The target is the bacterial protein YrbA.

Target sequence: MLDAEFIRARILEALPGSEVDVRDYTGTGDHYEARVVSPDFAGKAMVQQHQLVYAPLQQWLKSGELHALALKTYSPEQWKKLGTR

Starting nanobody, numbered sequentially along the chain: EVQLLESGGGEVQPGGSLRLSCAASGFTESSYIMSWYRQAPGKQREWVSTINKSGGTLYAESVKGRFTISRDNAKNTLYLQMSSLRAEDTAVYYCARLVMGRRSGNYTAEFVWGQGTLVTVKP

Computed backbone of the complex, before any changes:
Amino acid sequence: MLDAEFIRARILEALPGSEVDVRDYTGTGDHYEARVVSPDFAGKAMVQQHQLVYAPLQQWLKSGELHALALKTYSPEQWKKLGTR
Amino acid sequence: EVQLLESGGGEVQPGGSLRLSCAASGFTESSYIMSWYRQAPGKQREWVSTINKSGGTLYAESVKGRFTISRDNAKNTLYLQMSSLRAEDTAVYYCARLVMGRRSGNYTAEFVWGQGTLVTVKP
């Protein structure tokens, strides 16, 4: 069964050293929100950053089990500049 | 130190079966996410299967219905029962466990990887 813990684990495997926070914000098990801070995002546009997160999840995105995944992605430097979050 | 050791690989004919094991040592607390991955020659490592804390299982589409992941918590051992093996299943199989990463208020979970066990399905 798909859950937030599994989604987090798949992202961490694909993007080692990242800080990953995932929540099921509707309680329905198919709508998730993820905040990902990763050194692999440095120098990449947001679209490229998002693609790196979607890649390990394609099976469930294609099947519809993961109906929605809202992303907030940051390099460590981008995250540090926000400061207050 | 956390260590993972895979065993059970070998040569098998198409349609055959193998059972892989992954013994873990050095853990100070139970790992809740345990996974199998594989890497065929010249290819990137791909996810095969995962079992979570509650015993829920997930499988890559390419192995659904043919492979079964399980664990024995008393023996701290992860298993992969492989059936109906095909040539494309030839790979080094790795187990991985998600462990608590660095501290200091920043919780990052990290995978610990085994050394791998080779499975060869003859053409």
């Amino acid at each position: 069964m798909l859950d937030a813990e599994f989604i987090r684990a798949r992202i961490l495997e694909a993007l080692p050293g990242s800080e990953v926070d995932v929540r099921d914000y509707t309680g329905t098990g198919d709508h998730y929100e993820a905040r990902v801070v990763s050194p692999d995002f440095a120098g990449k546009a947001m679209v490229q950053q998002h693609q790196l997160v979607y890649a390990p999840l394609q099976q469930w995105l294609k099947s519809g089990e993961l109906h929605a995944l809202a992303l907030k992605t940051y390099s460590p430097e981008q995250w540090k500049k926000l400061g207050t979050r | 130190e956390v260590q993972l050791l895979e065993s059970g690989g070998g040569e098998v004919q198409p349609g055959g079966s193998l059972r892989l094991s992954c013994a873990a040592s050095g853990f100070t607390e139970s790992s809740y996410i345990m996974s199998w991955y594989r890497q065929a020659p010249g290819k990137q490592r791909e996810w095969v299967s995962t079992i979570n804390k509650s015993g829920g299982t997930l499988y890559a589409e390419s192995v659904k219905g043919r492979f079964t992941i399980s664990r024995d918590n008393a023996k701290n051992t992860l298993y992969l029962q492989m059936s109906s093996l095909r040539a494309e299943d030839t790979a080094v199989y790795y187990c991985a466990r998600l462990v608590m990463g660095r501290r200091s208020g920043n919780y990052t979970a990290e995978f610990v990887w085994g050394q791998g066990t080779l499975v060869t399905v003859k053409p």

All structures and binding outcomes here are computed predictions, and none has been measured.

## Round 1: L58 and E110

The starting nanobody, the first working design, receives L58->A and E110->P. L58 in CDR2 rests against target M1, L2 and F6, while E110 in CDR3 has no lasting contact. The pair yields a binder predicted to grip the target far less firmly than the working design.

The variant cannot be placed reliably on the target. Alanine may leave a hydrophobic gap, or proline may distort CDR3. Neither replacement is kept.

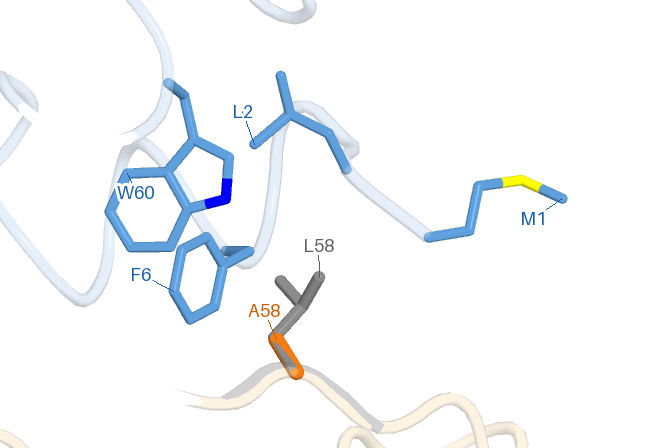
L58->A near target M1, L2, F6 and W60, with the old side chain gray, the new one orange and target residues blue. Each close-up shows one of several predicted models, with close polar atoms joined by dashes; the discussion ignores those that don't recur across predictions.

## Round 2: Y59

Binder Y59 in CDR2 makes a backbone hydrogen bond to target Q59. If the binder undergoes Y59->S, its complex with the target is expected to form less readily.

No dependable binding arrangement emerges. Serine has the same backbone groups, so the aromatic ring may matter for holding this stretch in position. Y59 stays.

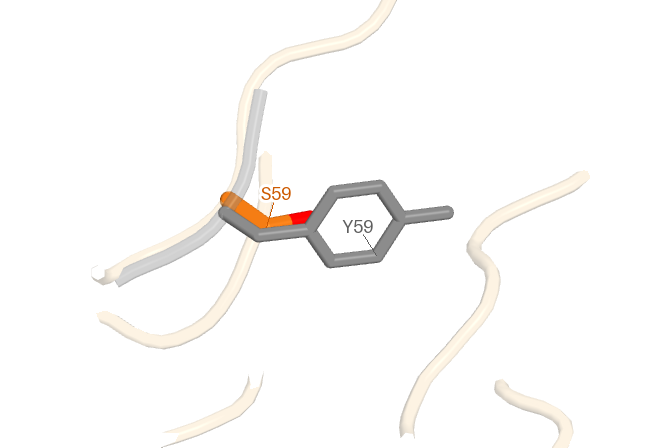
Y59->S on the binder, with no target residue near enough to be drawn.

## Round 3: L58 and A109

L58->A again shortens the side chain lying on target M1, L2 and F6, now alongside A109->S at a CDR3 position that grazes target R8 and L12. In the presence of both, predicted binding appears diminished.

The modelled complex is too uncertain to show new contacts. Two setbacks sharing L58->A suggest that the leucine matters, although neither isolates it. The working design is unchanged.

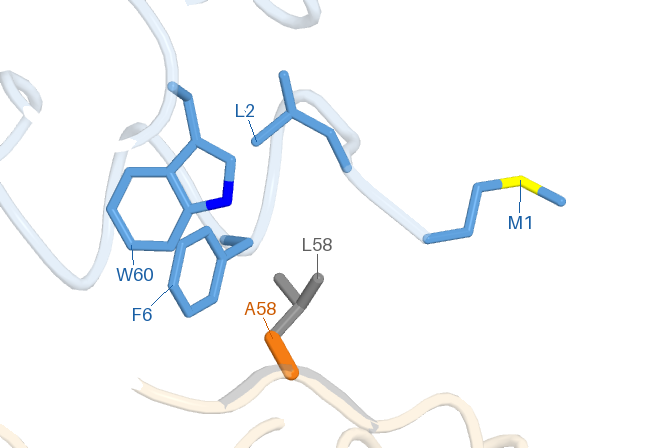
L58->A beside target M1, L2, F6 and W60.

## Round 4: A109

A109->T alone enlarges the binder alanine that brushes target R8 and L12. The predicted interaction between the target and this variant suffers badly.

With no trustworthy placement, contacts cannot explain the loss. Threonine branches close to the backbone and may crowd a spot suited to a methyl group. A109 is retained.

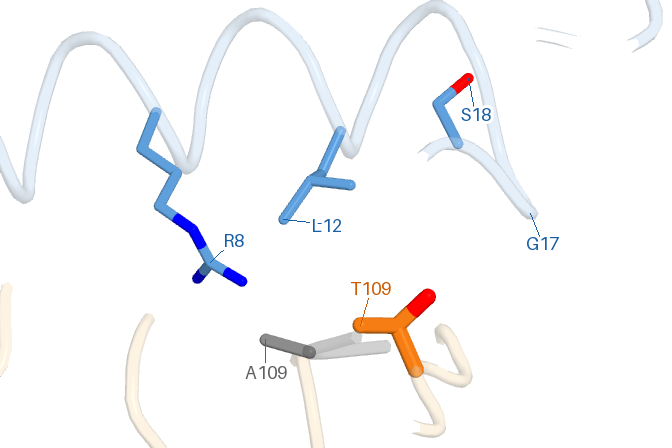
A109->T with target R8, L12, G17 and S18.

## Round 5: T108

T108->R puts a long, positive side chain where CDR3 lightly meets target S18 and E19. It yields a binder predicted to grip about as firmly as the working design.

The arginine only skims target G17 and forms no salt bridge with E19, which may be why its charge brings no benefit. Elsewhere, binder I33 gains contact with target F6, and binder L58 with target W60. The replacement is not carried forward.

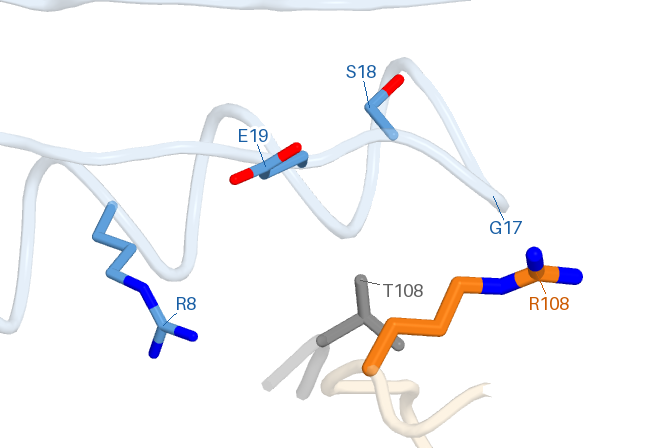
T108->R near target R8, G17, S18 and E19.

## Round 6: I33 and T50

Binder I33 in CDR1 lies against target E5, and binder T50 in CDR2 against target F6. If the binder undergoes I33->V and T50->P, the complex is expected to form about as readily.

V33 touches target E5, F6 and A9, and P50 still meets F6. Among other shifts, binder T57 gains a backbone hydrogen bond with target M1, while binder Y59 loses its bond to target Q59. These compact residues seem tolerated, with gains and losses perhaps cancelling. Neither is adopted.

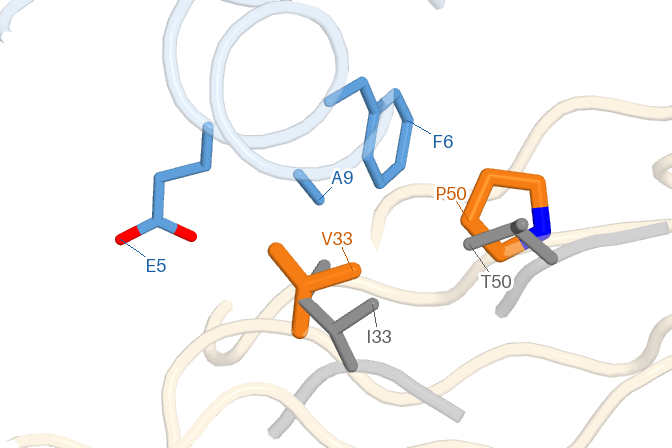
I33->V and T50->P with target E5, F6 and A9.

## Round 7: N106

N106->F places an aromatic ring in CDR3, where the asparagine hardly reaches target E19. In its presence, predicted binding appears greatly enhanced.

F106 lies against target E19, V20, D21, R35 and V37 on the strands, and W79 on a helix. The valines, the tryptophan and the carbon portions of the charged side chains probably offer a nonpolar surface that phenylalanine covers much better than a small amide.

Elsewhere, binder Y37 gains a hydrogen bond to target E13 as binder R45 loses its salt bridge there, and binder N52 switches its hydrogen bond from target D3 to E5. This variant becomes the working design.

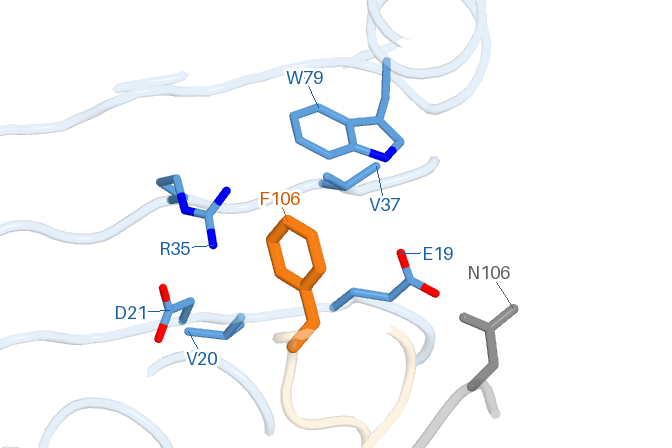
N106->F among target E19, V20, D21, R35, V37 and W79.

## Round 8: N52 and K53

N52->M and K53->N alter neighbors in CDR2. N52 hydrogen-bonds to target E5 and touches E5 and F6, while K53 has no consistent partner. The modelled interaction with this variant suffers.

M52 keeps both contacts without the hydrogen bond, N53 finds no partner, and binder L58 leaves target W60. Extra bulk at 52 or the loss of a positive charge near acidic target residues could be responsible. Both replacements are dropped.

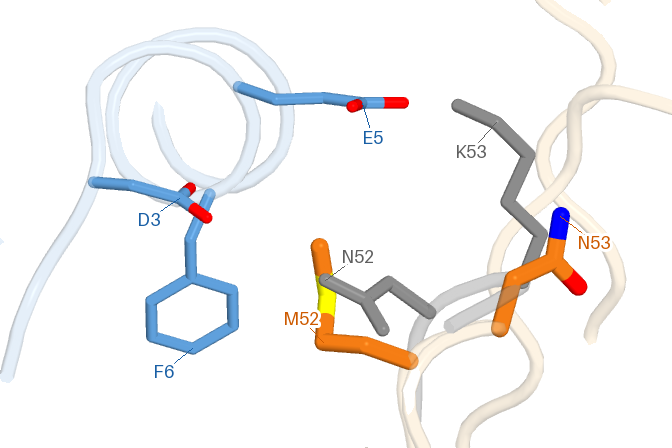
N52->M and K53->N near target D3, E5 and F6.

## Round 9: E29 and M100

E29->F changes a CDR1 residue with no stable target contact, and M100->L a CDR3 residue lying on target R8 and L12. Together they yield a binder predicted to grip more firmly than the working design.

F29 remains unengaged, and L100 touches only target R8. Binder T50 gains a hydrogen bond to target E13, binder N52 trades its bond to target E5 for one to the M1 backbone, and binder L58 reaches target R10. Leucine, less flexible than methionine, may seat the binder better along the helix, but neither replacement can be credited alone. Both join the working design.

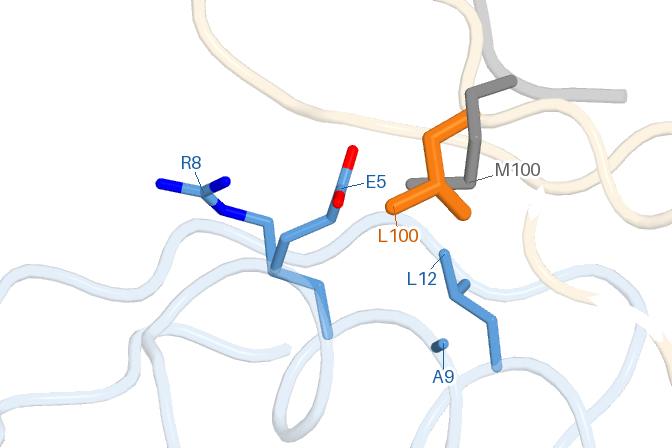
M100->L beside target E5, R8, A9 and L12.

## Round 10: F106

Binder F106 covers target E19, V20, D21, R35, V37 and W79. If the binder undergoes F106->R, the complex is expected to form far less readily.

Arginine makes a salt bridge with target E19 but, of that patch, touches only E19 and W79. Binder Y37 also loses its hydrogen bond to target E13. An ion pair seems a poor substitute for broad nonpolar burial, and F106 stays.

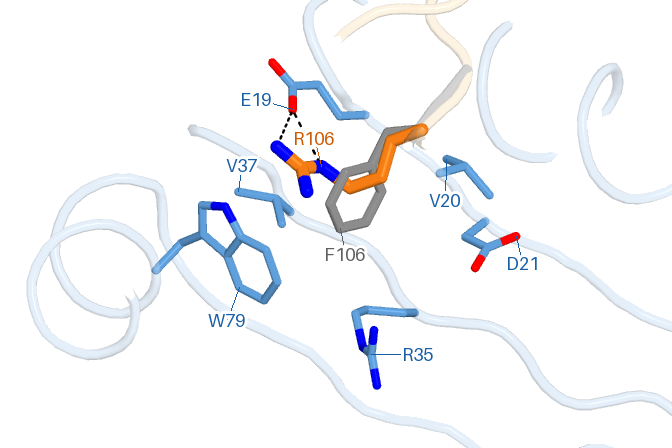
F106->R with target E19, V20, D21, R35, V37 and W79.

## Round 11: G105 and T108

G105->P and T108->P flank binder F106. The glycine just reaches target D21 and R35, and the threonine rests on target E19. With both prolines present, predicted binding appears sharply diminished.

No reliable complex is obtained. Proline restricts the backbone and removes an amide hydrogen, so either one could keep CDR3 from fitting the target strands. Neither is kept.

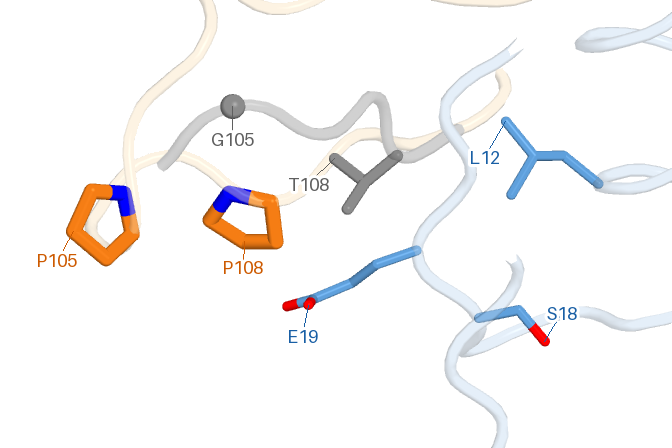
G105->P and T108->P near target L12, S18 and E19.

## Round 12: N52

N52->Y enlarges a CDR2 residue that hydrogen-bonds to the backbone of target M1 and touches F6. The computed interaction with this variant suffers heavily.

Y52 still meets target F6, but the hydrogen bond is gone. Binder L58 and K64 also part from target Q59, and binder Y37 loses its bond to target E13. Such scattered losses suggest that the large ring shifts the binder out of position. The working design stands.

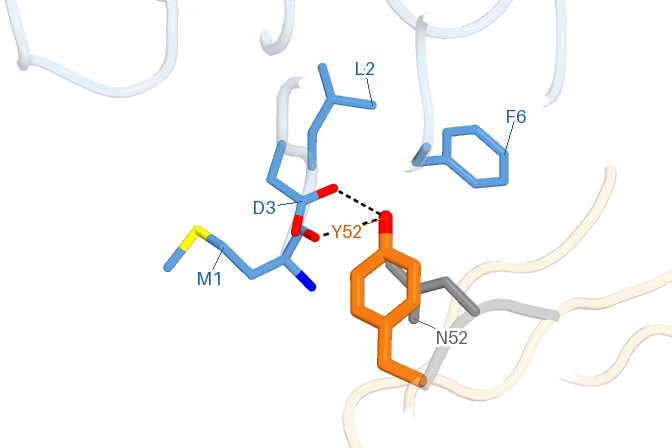
N52->Y beside target M1, L2, D3 and F6.

## Round 13: I33 and T50

I33->H and T50->F introduce two aromatic rings. Binder I33 contacts target E5 and A9, while binder T50 touches target F6 and hydrogen-bonds to E13. The resulting binder is predicted to grip far less firmly than the working design.

Its position on the target is uncertain. Since valine and proline were tolerated here in round 6, crowding against the helix by one or both rings is a plausible cause. Both are discarded.

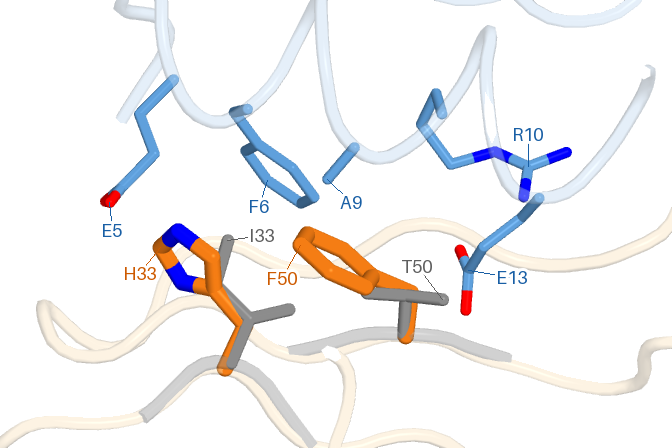
I33->H and T50->F with target E5, F6, A9, R10 and E13.

## Round 14: T50 and F106

Binder T50 meets target F6 and E13, and binder F106 spans the patch from target E19 across to W79. If the binder undergoes T50->M and F106->Y, the complex is expected to form much less readily.

M50 touches target F6, R10 and E13, but E13 loses its hydrogen bonds from binder positions 35 and 50. Y106 retains only target E19, although the backbone of binder G105 gains a bond to target R35. The tyrosine hydroxyl may be hard to bury, and methionine cannot replace threonine's hydroxyl, so either could contribute. Neither is adopted.

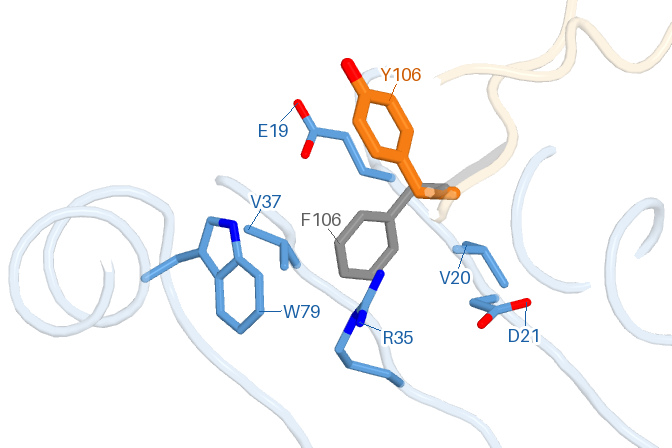
F106->Y with target E19, V20, D21, R35, V37 and W79.

## Round 15: L100

L100->Y replaces the CDR3 leucine resting against target R8. In its presence, modelled binding appears greatly diminished.

Y100 lies on target A9 and L12 instead. Some packing is gained elsewhere, but binder T50 and N52 lose their hydrogen bonds to target E13 and M1, and binder K53 loses a salt bridge with target E5. The rigid ring probably wedges against the helix and pulls these polar pairs apart. L100 remains.

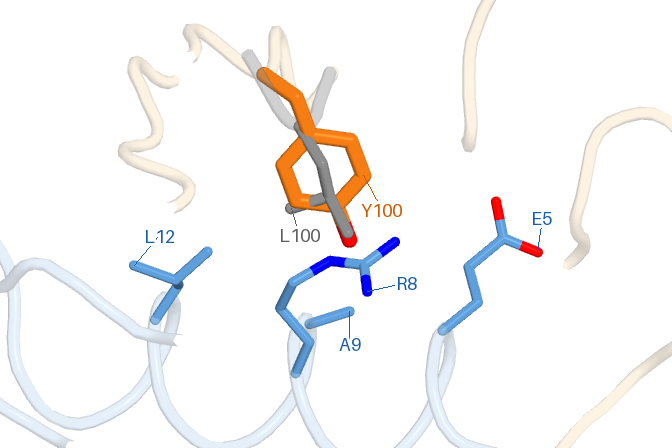
L100->Y near target E5, R8, A9 and L12.

## Round 16: T50 and T108

T50->N and T108->N exchange two binder threonines for amides. T50 touches target F6 and bonds to E13, while T108 leans on target E19. The predicted interaction with this variant suffers severely.

The model is too uncertain to assign contacts. Asparagine can still hydrogen-bond, so threonine's shape or methyl group may matter at one or both sites. Both threonines stay.

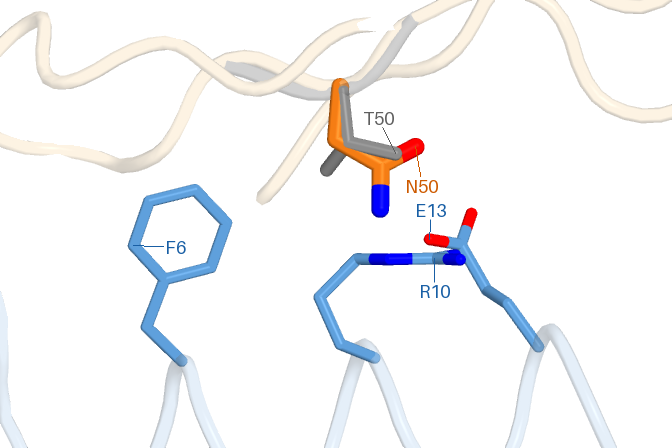
T50->N beside target F6, R10 and E13.

## Round 17: N52 and G101

N52->S shortens the CDR2 residue that bonds to the target M1 backbone and touches F6. G101->R adds a side chain at a CDR3 position with no regular contact. The pair yields a binder predicted to grip more firmly than the working design.

S52 keeps the contact with target F6 without the hydrogen bond, R101 has no steady partner, and binder K53 now packs against target E5. A smaller residue at 52 may let CDR2 settle closer, consistent with the methionine and tyrosine variants. Arginine could also contribute through charge or loop shape. Both enter the working design.

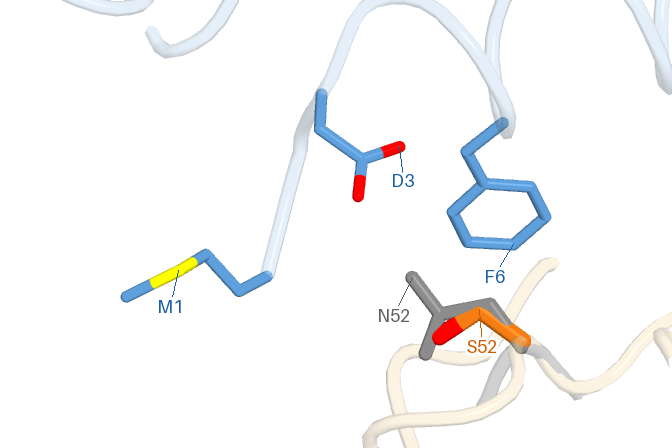
N52->S with target M1, D3 and F6.

## Round 18: L100 and T108

Binder L100 now sits on target A9, and binder T108 on target E19. If the binder undergoes L100->N and T108->S, the complex is expected to form less readily.

N100 only grazes target E5, R8 and L12, and S108 is similarly loose against L12, S18 and E19. Target E13 also loses its hydrogen bond from binder Y37 and its contact with binder L98. Both replacements remove nonpolar surface, which likely loosens CDR3. They are not kept.

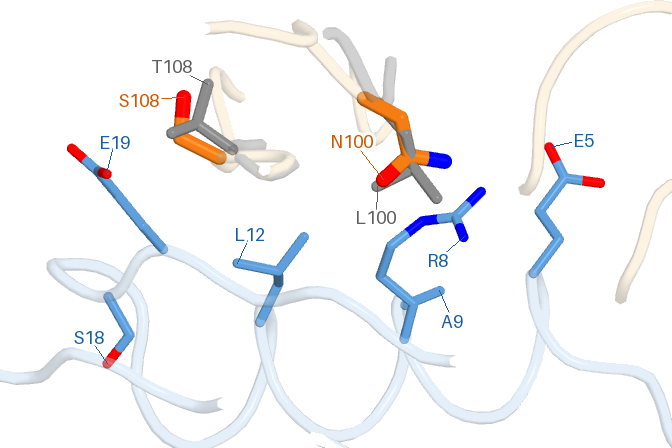
L100->N and T108->S near target E5, R8, A9, L12, S18 and E19.

## Round 19: L58 and F111

L58->W enlarges the CDR2 residue lying against target R10, Q59 and W60, and F111->Y adds a hydroxyl to the CDR3 ring touching target E13. With both present, predicted binding appears much diminished.

W58 instead meets target L2, D3 and F6 and bonds to the M1 backbone. Y111 still touches target E13, but binder S35 and Y37 lose their hydrogen bonds to it. Tryptophan's bulk may tilt the binder, though the added hydroxyl could also disturb that site. Neither is carried forward.

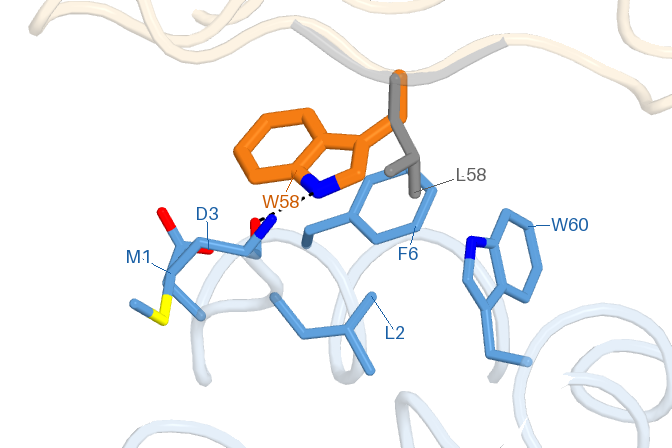
L58->W with target M1, L2, D3, F6 and W60.

## What the predictions favor

The best design overall is the working design from round 17, carrying E29->F, N52->S, M100->L, G101->R and N106->F. It is predicted to bind far better than the start, and its interface is modelled with confidence.

Final sequence: EVQLLESGGGEVQPGGSLRLSCAASGFTFSSYIMSWYRQAPGKQREWVSTISKSGGTLYAESVKGRFTISRDNAKNTLYLQMSSLRAEDTAVYYCARLVLRRRSGFYTAEFVWGQGTLVTVKP

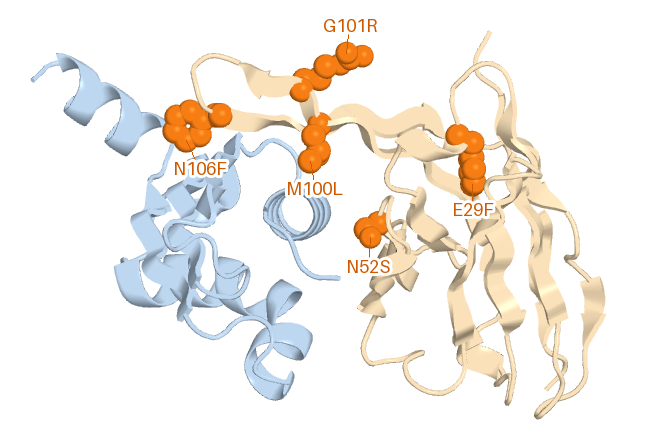
The whole final complex, with the target pale blue, the binder pale orange and side chains that differ from the start as orange spheres.

The clearest predicted preference is for phenylalanine at binder 106, covering the target strands and W79. Arginine does much worse there, as does tyrosine in a paired replacement. Next to it, binder Y107 pairs its backbone with target V20, and binder T108 rests on target E19. The predictions favor alanine over threonine at 109 and disfavor flanking F106 with two prolines.

Along the target helix from E5 to E13, the favored binder residues are modest in size: isoleucine at 33, serine at 52, and leucine at 58 and 100. Every variant with an aromatic ring at one of these positions fares far worse, although only those at 52 and 100 are tested alone. Pairs that put alanine at 58 or asparagine at 100 also lose ground, and tyrosine is preferred to serine at 59.

The main polar anchor is target E13, which accepts hydrogen bonds from the hydroxyls of binder S35, Y37 and T50, while binder K53 pairs with target E5. The predictions favor preserving these partners and avoiding bulk that adds local contacts at their expense.